# Supplementary Note: Mutations in a Nanobody Facing a Tryptophan-Centered Helical Site

A tryptophan on a helix was the most distinctive feature of this site: a broad, flat aromatic surface with a tyrosine beside it and several lysines close by. It belongs to an ATP-cone domain-containing protein from the Microgenomates group. The binder was a nanobody, a single antibody domain that contacts its target mainly through three loops, CDR1 to CDR3. All structures and binding effects described here were inferred by computation; none was observed in an experiment.

Target sequence: MKLWYDIEAMELMIRKRNGNLEPYDAEKIVRVTTAAGLRPIDASELAEKVTRWIELQAKKNPQVTSIQIRDKVFKELEKVNKYASGLYAWYQNLKDKKYTARD

Starting nanobody sequence: QVQLVESGGGLVQPGGSLRLSCVDSRSIASIDLMNWYRQAPGKERELVAALARDGDTHYADSVKGRFTISRDNAKNTVYLQMRDLKPEDTAVYYCNLYDDSTSTLAPWGQGTQVTVSS

Folding the sequences together gives this model.
Amino acid sequence: MKLWYDIEAMELMIRKRNGNLEPYDAEKIVRVTTAAGLRPIDASELAEKVTRWIELQAKKNPQVTSIQIRDKVFKELEKVNKYASGLYAWYQNLKDKKYTARD
Amino acid sequence: QVQLVESGGGLVQPGGSLRLSCVDSRSIASIDLMNWYRQAPGKERELVAALARDGDTHYADSVKGRFTISRDNAKNTVYLQMRDLKPEDTAVYYCNLYDDSTSTLAPWGQGTQVTVSS
């Protein structure tokens, strides 16, 4: 049995608010945290930390949610850049209001 | 081929005003988040102001009440109106445009220098 290949070949799947599953994409974290003001290298390091955290969560519970990822990204941003974390929190709250309002 | 172009910087006395412009060759009407940042030598790039597509704004505490972010979709331009400028506002100012629907970040421009000194 190809234990190593099976583990590396599997995609991490993320449960969205609507219940759908989508593949985890670390590059989205890099782009949004770069947009929040991180240097590309710092955004990549943050995304690696979040990816490792997600992999550990998936071993315990395979239904890692997009909300859990956003909360983890915010916590890591707080550690490295208060301006980026503030913008990220503000923007995520605006997106939450749009979903809650249900046009 | 065009990156973001920041302009409007210069040398100004304390208490003065400047209006920065950020132009992109693409339409900004579809952009979800428009930001201004600044960076002084030896410091991290810090957020100054942000504007969401729906018109909501966010400002750094250090500039609240003095700076105003706005846009003109017909001119594909984002503005930063700076008033009551202080020496600590001296920095290179950058704009940044983010399309959240495609997770696409426009490349950084060269920035525009603002120097507040007597």

Residues are numbered sequentially along each chain. The tryptophan is target W90, and its neighbors include L87, Y91, L94, K95 and K98. A second helix supplies K28, R31, V32, T34, A35 and A36, and ends at G37 in a loop.

In the starting model, binder L33 (CDR1) and A50, A52, D56 and H58 (CDR2) packed against W90. The side chains of N35 and framework Y37 hydrogen-bonded to target backbone around A35 to G37. In CDR3, D100 formed a salt bridge with K95 and a hydrogen bond with Y91, the backbone of S103 bonded to R31, and L105 packed on T34 and A35. Each design below is compared with the running best, which at the outset was this starting nanobody.

## L33I and S103H

This design changed L33 in CDR1 to isoleucine and S103 in CDR3 to histidine. The pair was expected to reduce affinity, so the starting nanobody remained the running best. L33 had packed on target W90 and Y91, while S103 had used its backbone to bond with R31. The model gave no dependable placement for either new side chain. Isoleucine is as greasy as leucine but branched differently, and histidine is bulkier than serine; either change may have disturbed the fit, and the pair does not show which mattered.

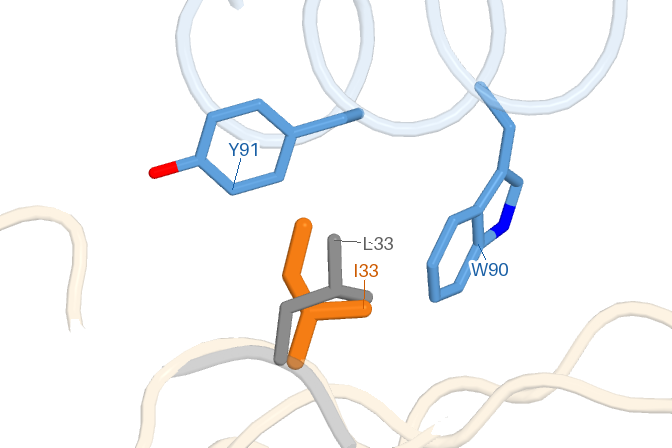
Close-up of L33I, with the old side chain in gray, the new one in orange, and target residues W90 and Y91 in blue. Only one of the repeated predictions is pictured each time, with dashes for its possible hydrogen bonds; some don't hold up in repeat predictions, and the text doesn't count them.

## R53S and D56S

Two CDR2 residues, R53 and D56, both became serine. Computed binding was essentially unchanged, and neither mutation was carried forward. R53 had no steady contact with the target before or after. At position 56, serine kept the packing on W90 and L94 that aspartate had made. The preserved contacts suggest that the negative charge of D56 was not doing essential work here.

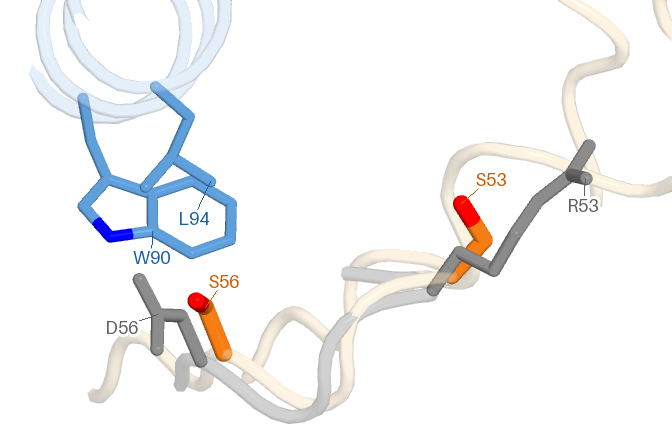
Close-up of R53S and D56S near target residues W90 and L94.

## D56T and S103R

Here D56 in CDR2 became threonine and S103 in CDR3 became arginine. The design was predicted to bind far more weakly, and the running best stood. Neither replacement could be placed reliably, so the former packing of D56 on W90 and L94 and the backbone bond from S103 to R31 could not be traced in the variant. One plausible contributor was charge: arginine at 103 would bring a positive group toward target K28 and R31, which are also positive. The threonine came with it, however, so the blame cannot be assigned.

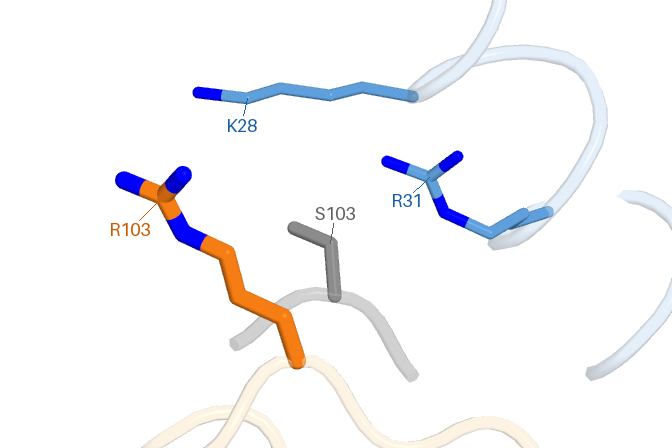
Close-up of S103R, laid onto the earlier design's pose, near target residues K28 and R31.

## D32I and L33N

Neighboring CDR1 residues were changed together, D32 to isoleucine and L33 to asparagine. Affinity was expected to fall sharply, and the design was set aside. D32 had only grazed target Y91, whereas L33 had packed on both W90 and Y91. The new side chains had no trustworthy position in the model. Asparagine is polar and poorly suited to replacing a greasy contact against aromatic rings, which may explain part of the loss, though D32I was not tested separately.

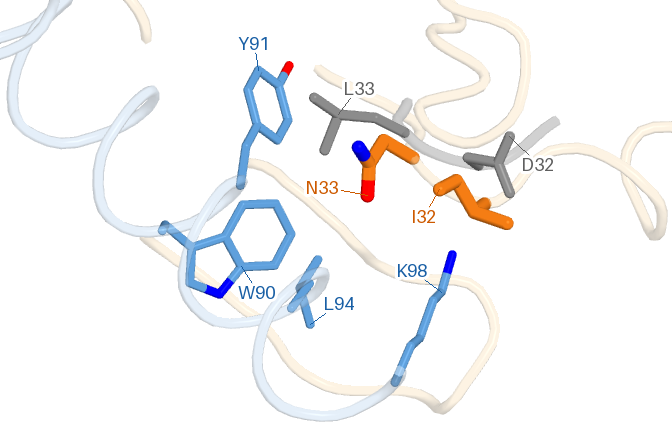
Close-up of D32I and L33N near target residues W90, Y91, L94 and K98.

## D56S and S103G

This design combined serine at position 56 in CDR2 with glycine at position 103 in CDR3. The modelled affinity was about level with that of the running best, which was kept. S56 still packed on L94 but no longer on W90. G103 retained the hydrogen bond to R31, as might be expected when the binder's backbone, not its side chain, makes the bond. Together, the mutations appeared to cost little.

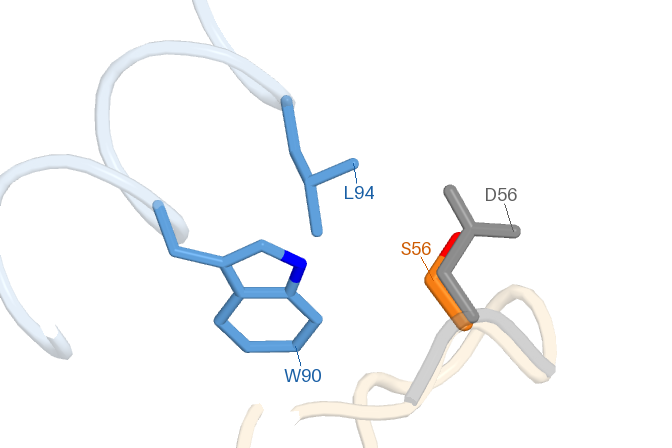
Close-up of D56S near target residues W90 and L94.

## L33W and H58M

L33 in CDR1 became tryptophan, and H58 in CDR2 became methionine. Computed binding went up, and both mutations entered the running best. L33 had rested on W90 and Y91; W33 instead packed on A35, A36, L87 and Y91, spanning both target helices. M58 kept the contacts of H58 with L87 and W90. Y98 gained packing on R31, while E46 lost its contact with Y83 and D100 its hydrogen bond to Y91. The larger aromatic surface at position 33 probably helped, but the methionine was never tested apart from it.

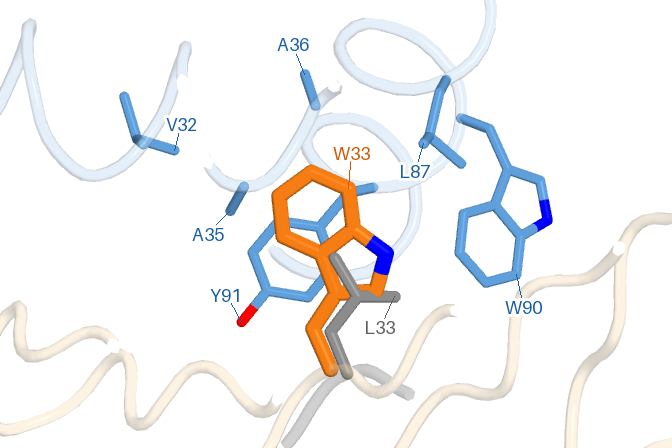
Close-up of L33W near target residues V32, A35, A36, L87, W90 and Y91.

## D56I and D100N

D56 in CDR2 was replaced by isoleucine and D100 in CDR3 by asparagine. The design was predicted to bind more weakly than the running best, which did not change. I56 held on to L94 but lost W90. D100 had packed on Y91 and K95 and formed a salt bridge with K95; N100 kept a hydrogen bond and packing with K95 only. Asparagine has no charge with which to pair with lysine, a likely but unisolated source of the loss.

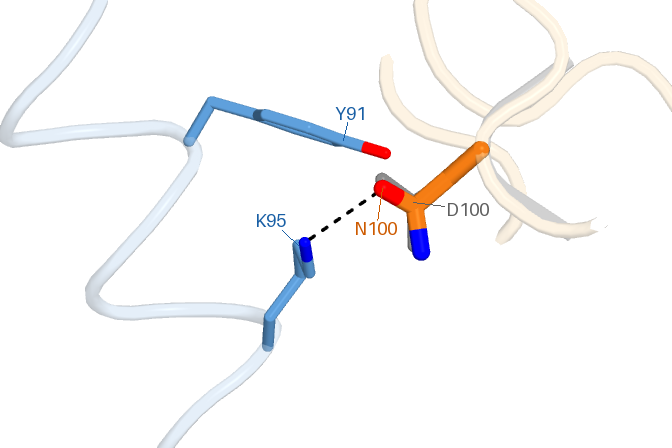
Close-up of D100N near target residues Y91 and K95.

## S103W and L105V

Two CDR3 positions changed: S103 to tryptophan and L105 to valine. Affinity was expected to drop by a large margin, so neither mutation was retained. Yet W103 packed on D25, K28 and R31, more of the target than S103 had reached, and kept the backbone bond to R31. V105 still packed on T34 and A35. D32 gained packing on Y91, W33 on V32 and E46 on Y83, while D100 lost its packing on K95. These contacts do not account for so large a predicted loss.

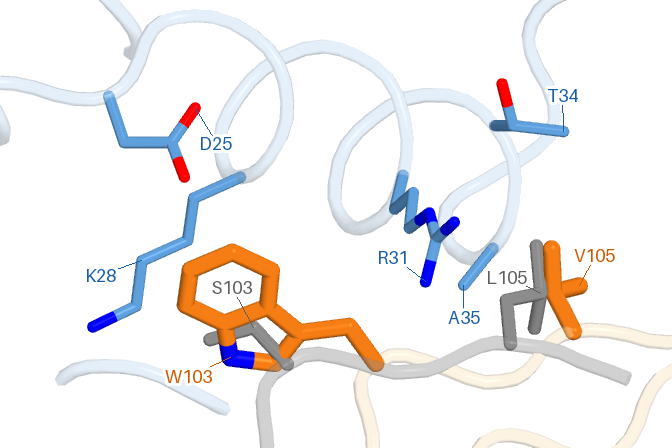
Close-up of S103W and L105V near target residues D25, K28, R31, T34 and A35.

## W33Y and L105P

In this design W33 in CDR1 became tyrosine and L105 in CDR3 became proline. It was predicted to bind much more weakly, leaving the running best in place. W33 had covered A35, A36, L87 and Y91, and L105 had packed on T34 and A35; neither replacement settled into a reliable pose. Tyrosine is smaller than tryptophan, and proline restricts the backbone, so either could have contributed.

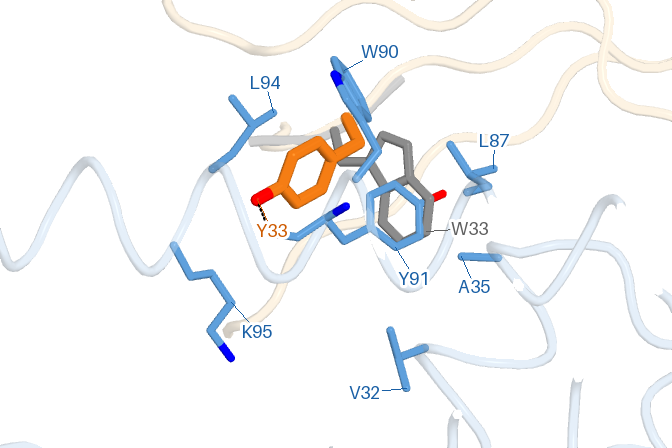
Close-up of W33Y near target residues V32, A35, L87, W90, Y91, L94 and K95.

## W33L and M58R

This design returned position 33 in CDR1 to leucine and placed arginine at position 58 in CDR2. Computed binding went down, and the running best was unchanged. L33 packed on W90 and Y91, giving up the contacts that W33 had made with A35, A36 and L87. R58 kept L87 and W90 and added G86. The smaller side chain at position 33 offers a reasonable explanation, although the effect of the new positive charge at position 58 remained unresolved.

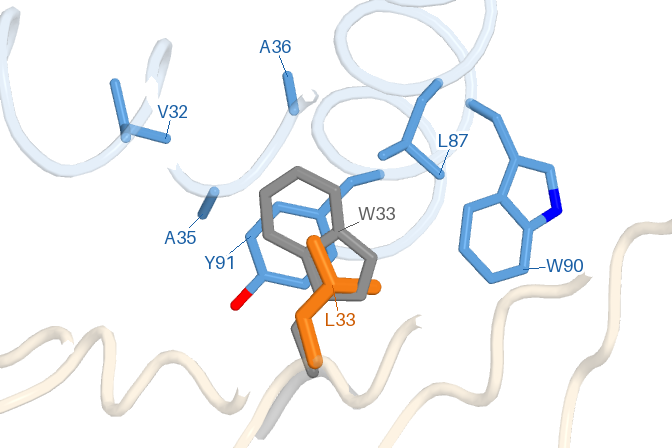
Close-up of W33L near target residues V32, A35, A36, L87, W90 and Y91.

## A52Y

A single mutation in CDR2 turned A52 into tyrosine. The change was expected to enhance affinity and was carried forward. A52 had made only slight contact with W90 and L94. Y52 packed firmly on both and also on Y91, while Y98 gained packing on Y91, D100 regained its hydrogen bond to Y91, and W108 packed on T34. With no other mutation present, the predicted gain belongs to A52Y, probably because a large aromatic side chain suits this aromatic and greasy surface.

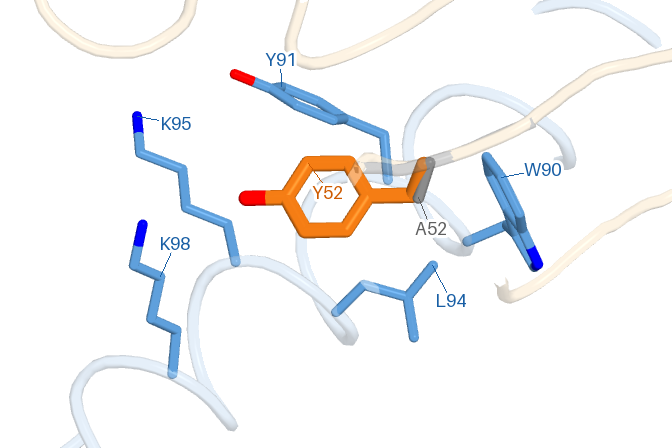
Close-up of A52Y near target residues W90, Y91, L94, K95 and K98.

## Y52V and T104V

Y52 in CDR2 became valine, and T104 in CDR3 also became valine. The design was predicted to bind more weakly, and Y52 stayed in the running best. V52 still touched W90, Y91 and L94, but valine is much smaller and lacks an aromatic ring. Position 104 made only a glancing contact with R31 in either form. L105 gained packing on R31, while Y98 lost Y91. The reduced surface at position 52 was the likelier reason for the decline.

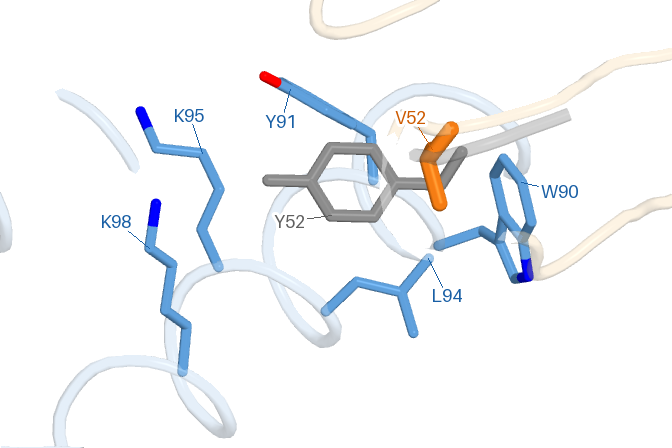
Close-up of Y52V near target residues W90, Y91, L94, K95 and K98.

## Y52F and D56L

Two CDR2 residues became more greasy: Y52 changed to phenylalanine and D56 to leucine. Affinity was expected to fall heavily, and neither mutation was adopted. F52 kept W90, Y91 and L94 and added L87; L56 exchanged L94 for W90. Elsewhere, Y37 lost its hydrogen bonds to the backbone of A36 and G37 and its packing on G37, despite a new salt bridge between D32 and K98. Losing those polar contacts may have outweighed the added greasy contact, but the two mutations cannot be separated.

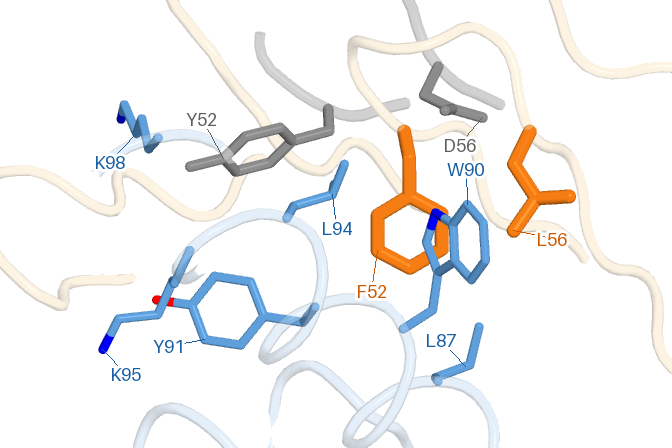
Close-up of Y52F and D56L near target residues L87, W90, Y91, L94, K95 and K98.

## R53S and D54S

Adjacent CDR2 residues R53 and D54 both became serine. The design was predicted to bind more tightly and became the running best. R53 had placed a positive charge close to K98, whereas S53 made only light contact there. Position 54 touched L94 weakly in both forms. D32 gained a salt bridge with K98, and D100 lost its hydrogen bond to Y91. Relief of like-charge repulsion is a plausible reason. The earlier, neutral R53S design had started from a model in which R53 had no steady target contact.

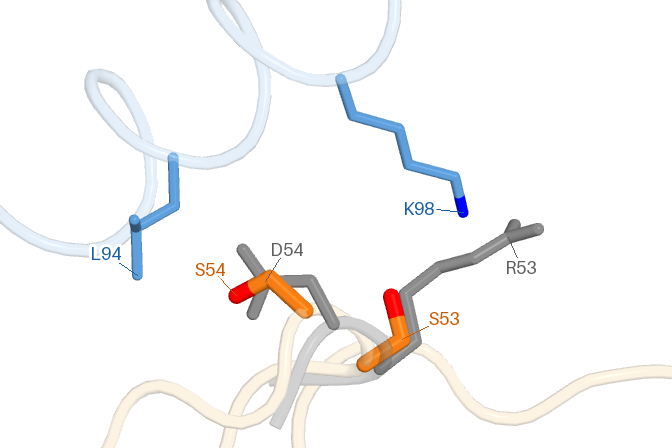
Close-up of R53S and D54S near target residues L94 and K98.

## D100S and S101G

Two adjacent CDR3 residues were altered, D100 to serine and S101 to glycine. Computed binding went down steeply, and the running best was kept. D100 had packed on Y91, K95 and Y99 and hydrogen-bonded to Y99; S101 had only brushed Y99. The variant gave no reliable view of either new residue. Serine is shorter than aspartate and uncharged, making it a weaker partner for a lysine-rich surface, though the added glycine clouds the comparison.

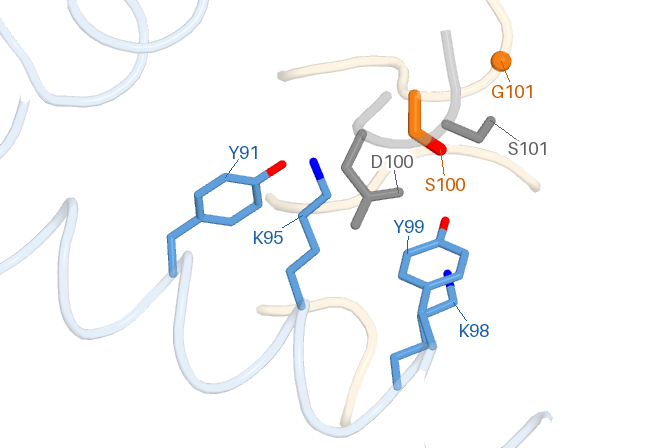
Close-up of D100S and S101G, laid onto the earlier design's pose, near target residues Y91, K95, K98 and Y99.

## A106L

This design changed only A106, near the end of CDR3, to leucine. It showed no meaningful difference in predicted affinity, and alanine was kept. Neither side chain made steady contact with the target. D100 gained a hydrogen bond to Y91, but that brought no computed benefit. The position appeared to lie outside the working interface.

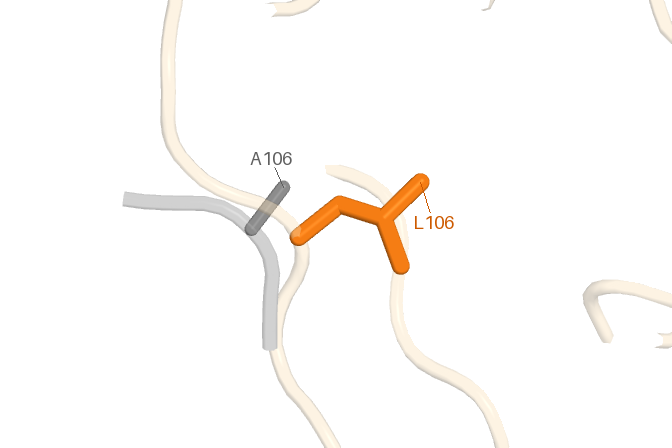
Close-up of A106L, where no target residue was near enough to be drawn.

## D32Q and W33F

CDR1 was changed at two neighboring positions, D32 to glutamine and W33 to phenylalanine. The design was expected to reduce affinity severely, and the running best remained as it was. Q32 lost the salt bridge to K98 and made no steady contact. F33 packed on Y91 and K95 but gave up A35, A36 and L87. N35 gained a hydrogen bond to Y91 and D100 a salt bridge with K95, while both Y98 and D100 lost packing on Y91. Phenylalanine's smaller surface may have been insufficient at position 33, but the paired change prevents a firm assignment.

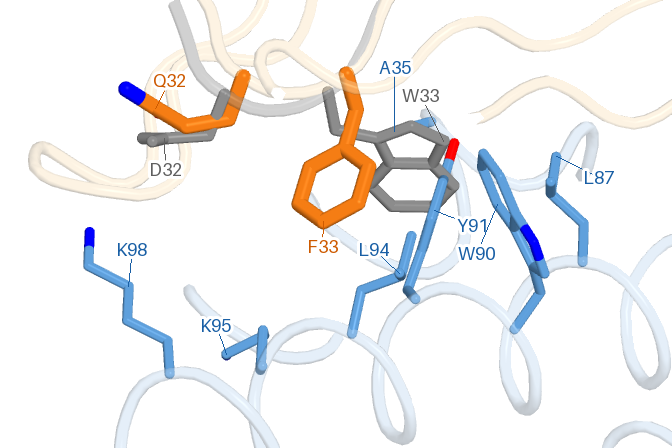
Close-up of D32Q and W33F near target residues A35, L87, W90, Y91, L94, K95 and K98.

## N96R and D100S

Two CDR3 residues changed, N96 to arginine and D100 to serine. Predicted affinity was far lower, and neither mutation was kept. The side chain of N96 had hydrogen-bonded to the backbone of A35 and packed against that residue, while D100 had engaged Y91, K95 and Y99. Neither replacement had a dependable pose. Arginine is much larger than asparagine and may not have fitted, but the loss of aspartate occurred in the same design.

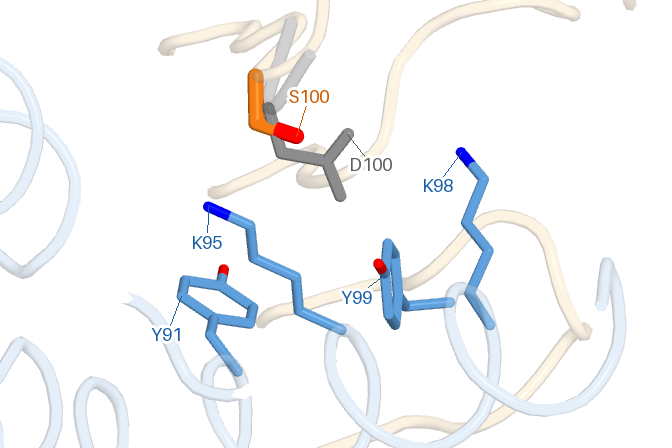
Close-up of D100S near target residues Y91, K95, K98 and Y99.

## D32N

D32 in CDR1 became asparagine, with no other mutation. Computed binding stayed about the same, so the running best was retained. The salt bridge from D32 to K98 was replaced by a faint contact, since asparagine carries no charge. The unchanged prediction suggests that this bridge contributed little overall.

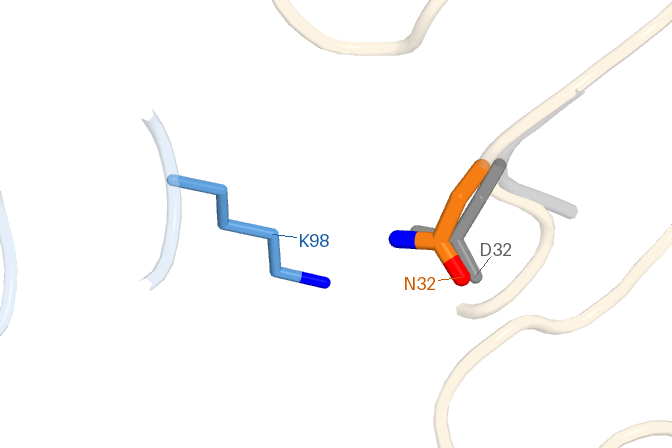
Close-up of D32N near target residue K98.

## The overall best design

The best design overall was the one that arose from R53S and D54S. Relative to the starting nanobody it carried L33W, A52Y, R53S, D54S and H58M, and it was predicted to bind far more tightly.

Final nanobody sequence: QVQLVESGGGLVQPGGSLRLSCVDSRSIASIDWMNWYRQAPGKERELVAALYSSGDTMYADSVKGRFTISRDNAKNTVYLQMRDLKPEDTAVYYCNLYDDSTSTLAPWGQGTQVTVSS

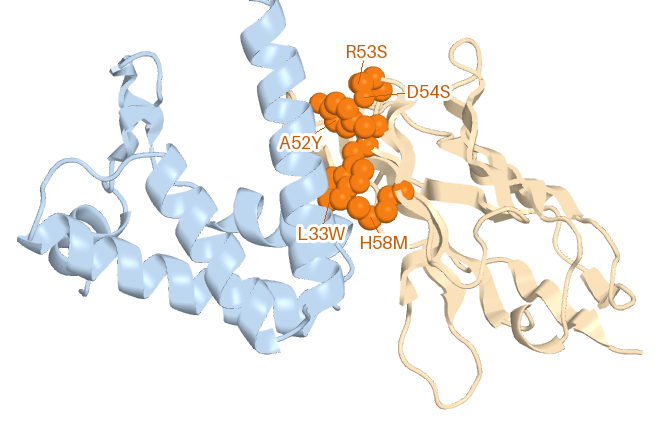
The whole final complex, with the target in pale blue, the binder in pale orange, and side chains that differ from the start shown as orange spheres.

## What this target wants from a binder

The predictions favored broad aromatic side chains against the surface around W90. The clearest case was position 52, where tyrosine alone improved on alanine; valine and phenylalanine there both appeared in weaker designs, each alongside another mutation. Position 33 favored tryptophan, which reached A35, A36, L87 and Y91. Leucine, tyrosine and phenylalanine all fared worse in its place, though always in pairs. Methionine at position 58 accompanied a gain but was not isolated.

Polar contacts mattered around this aromatic center. The predictions favored keeping aspartate at position 100, facing Y91, K95 and Y99, since every design that replaced it lost predicted affinity, again in combination. N35, Y37 and N96 used their side chains to hold target backbone near A35 to G37. N35 and Y37 were never mutated, and N96 was changed only once, together with D100.

Other positions were more forgiving. Serine at 56 was neutral in two pairs, whereas threonine, isoleucine and leucine appeared only in weaker ones. Asparagine at 32 was neutral on its own. Position 103 bonded to R31 through its backbone, and glycine was tolerated there in a neutral pair; histidine, arginine and tryptophan all accompanied losses. Leucine at 105 was best left alone, because valine and proline occurred only in much weaker designs.

The main things to avoid were small or polar replacements at the large aromatic positions and added positive charge near K28, R31, K95 and K98. The charge lesson remains tentative, because no arginine was introduced or removed by itself.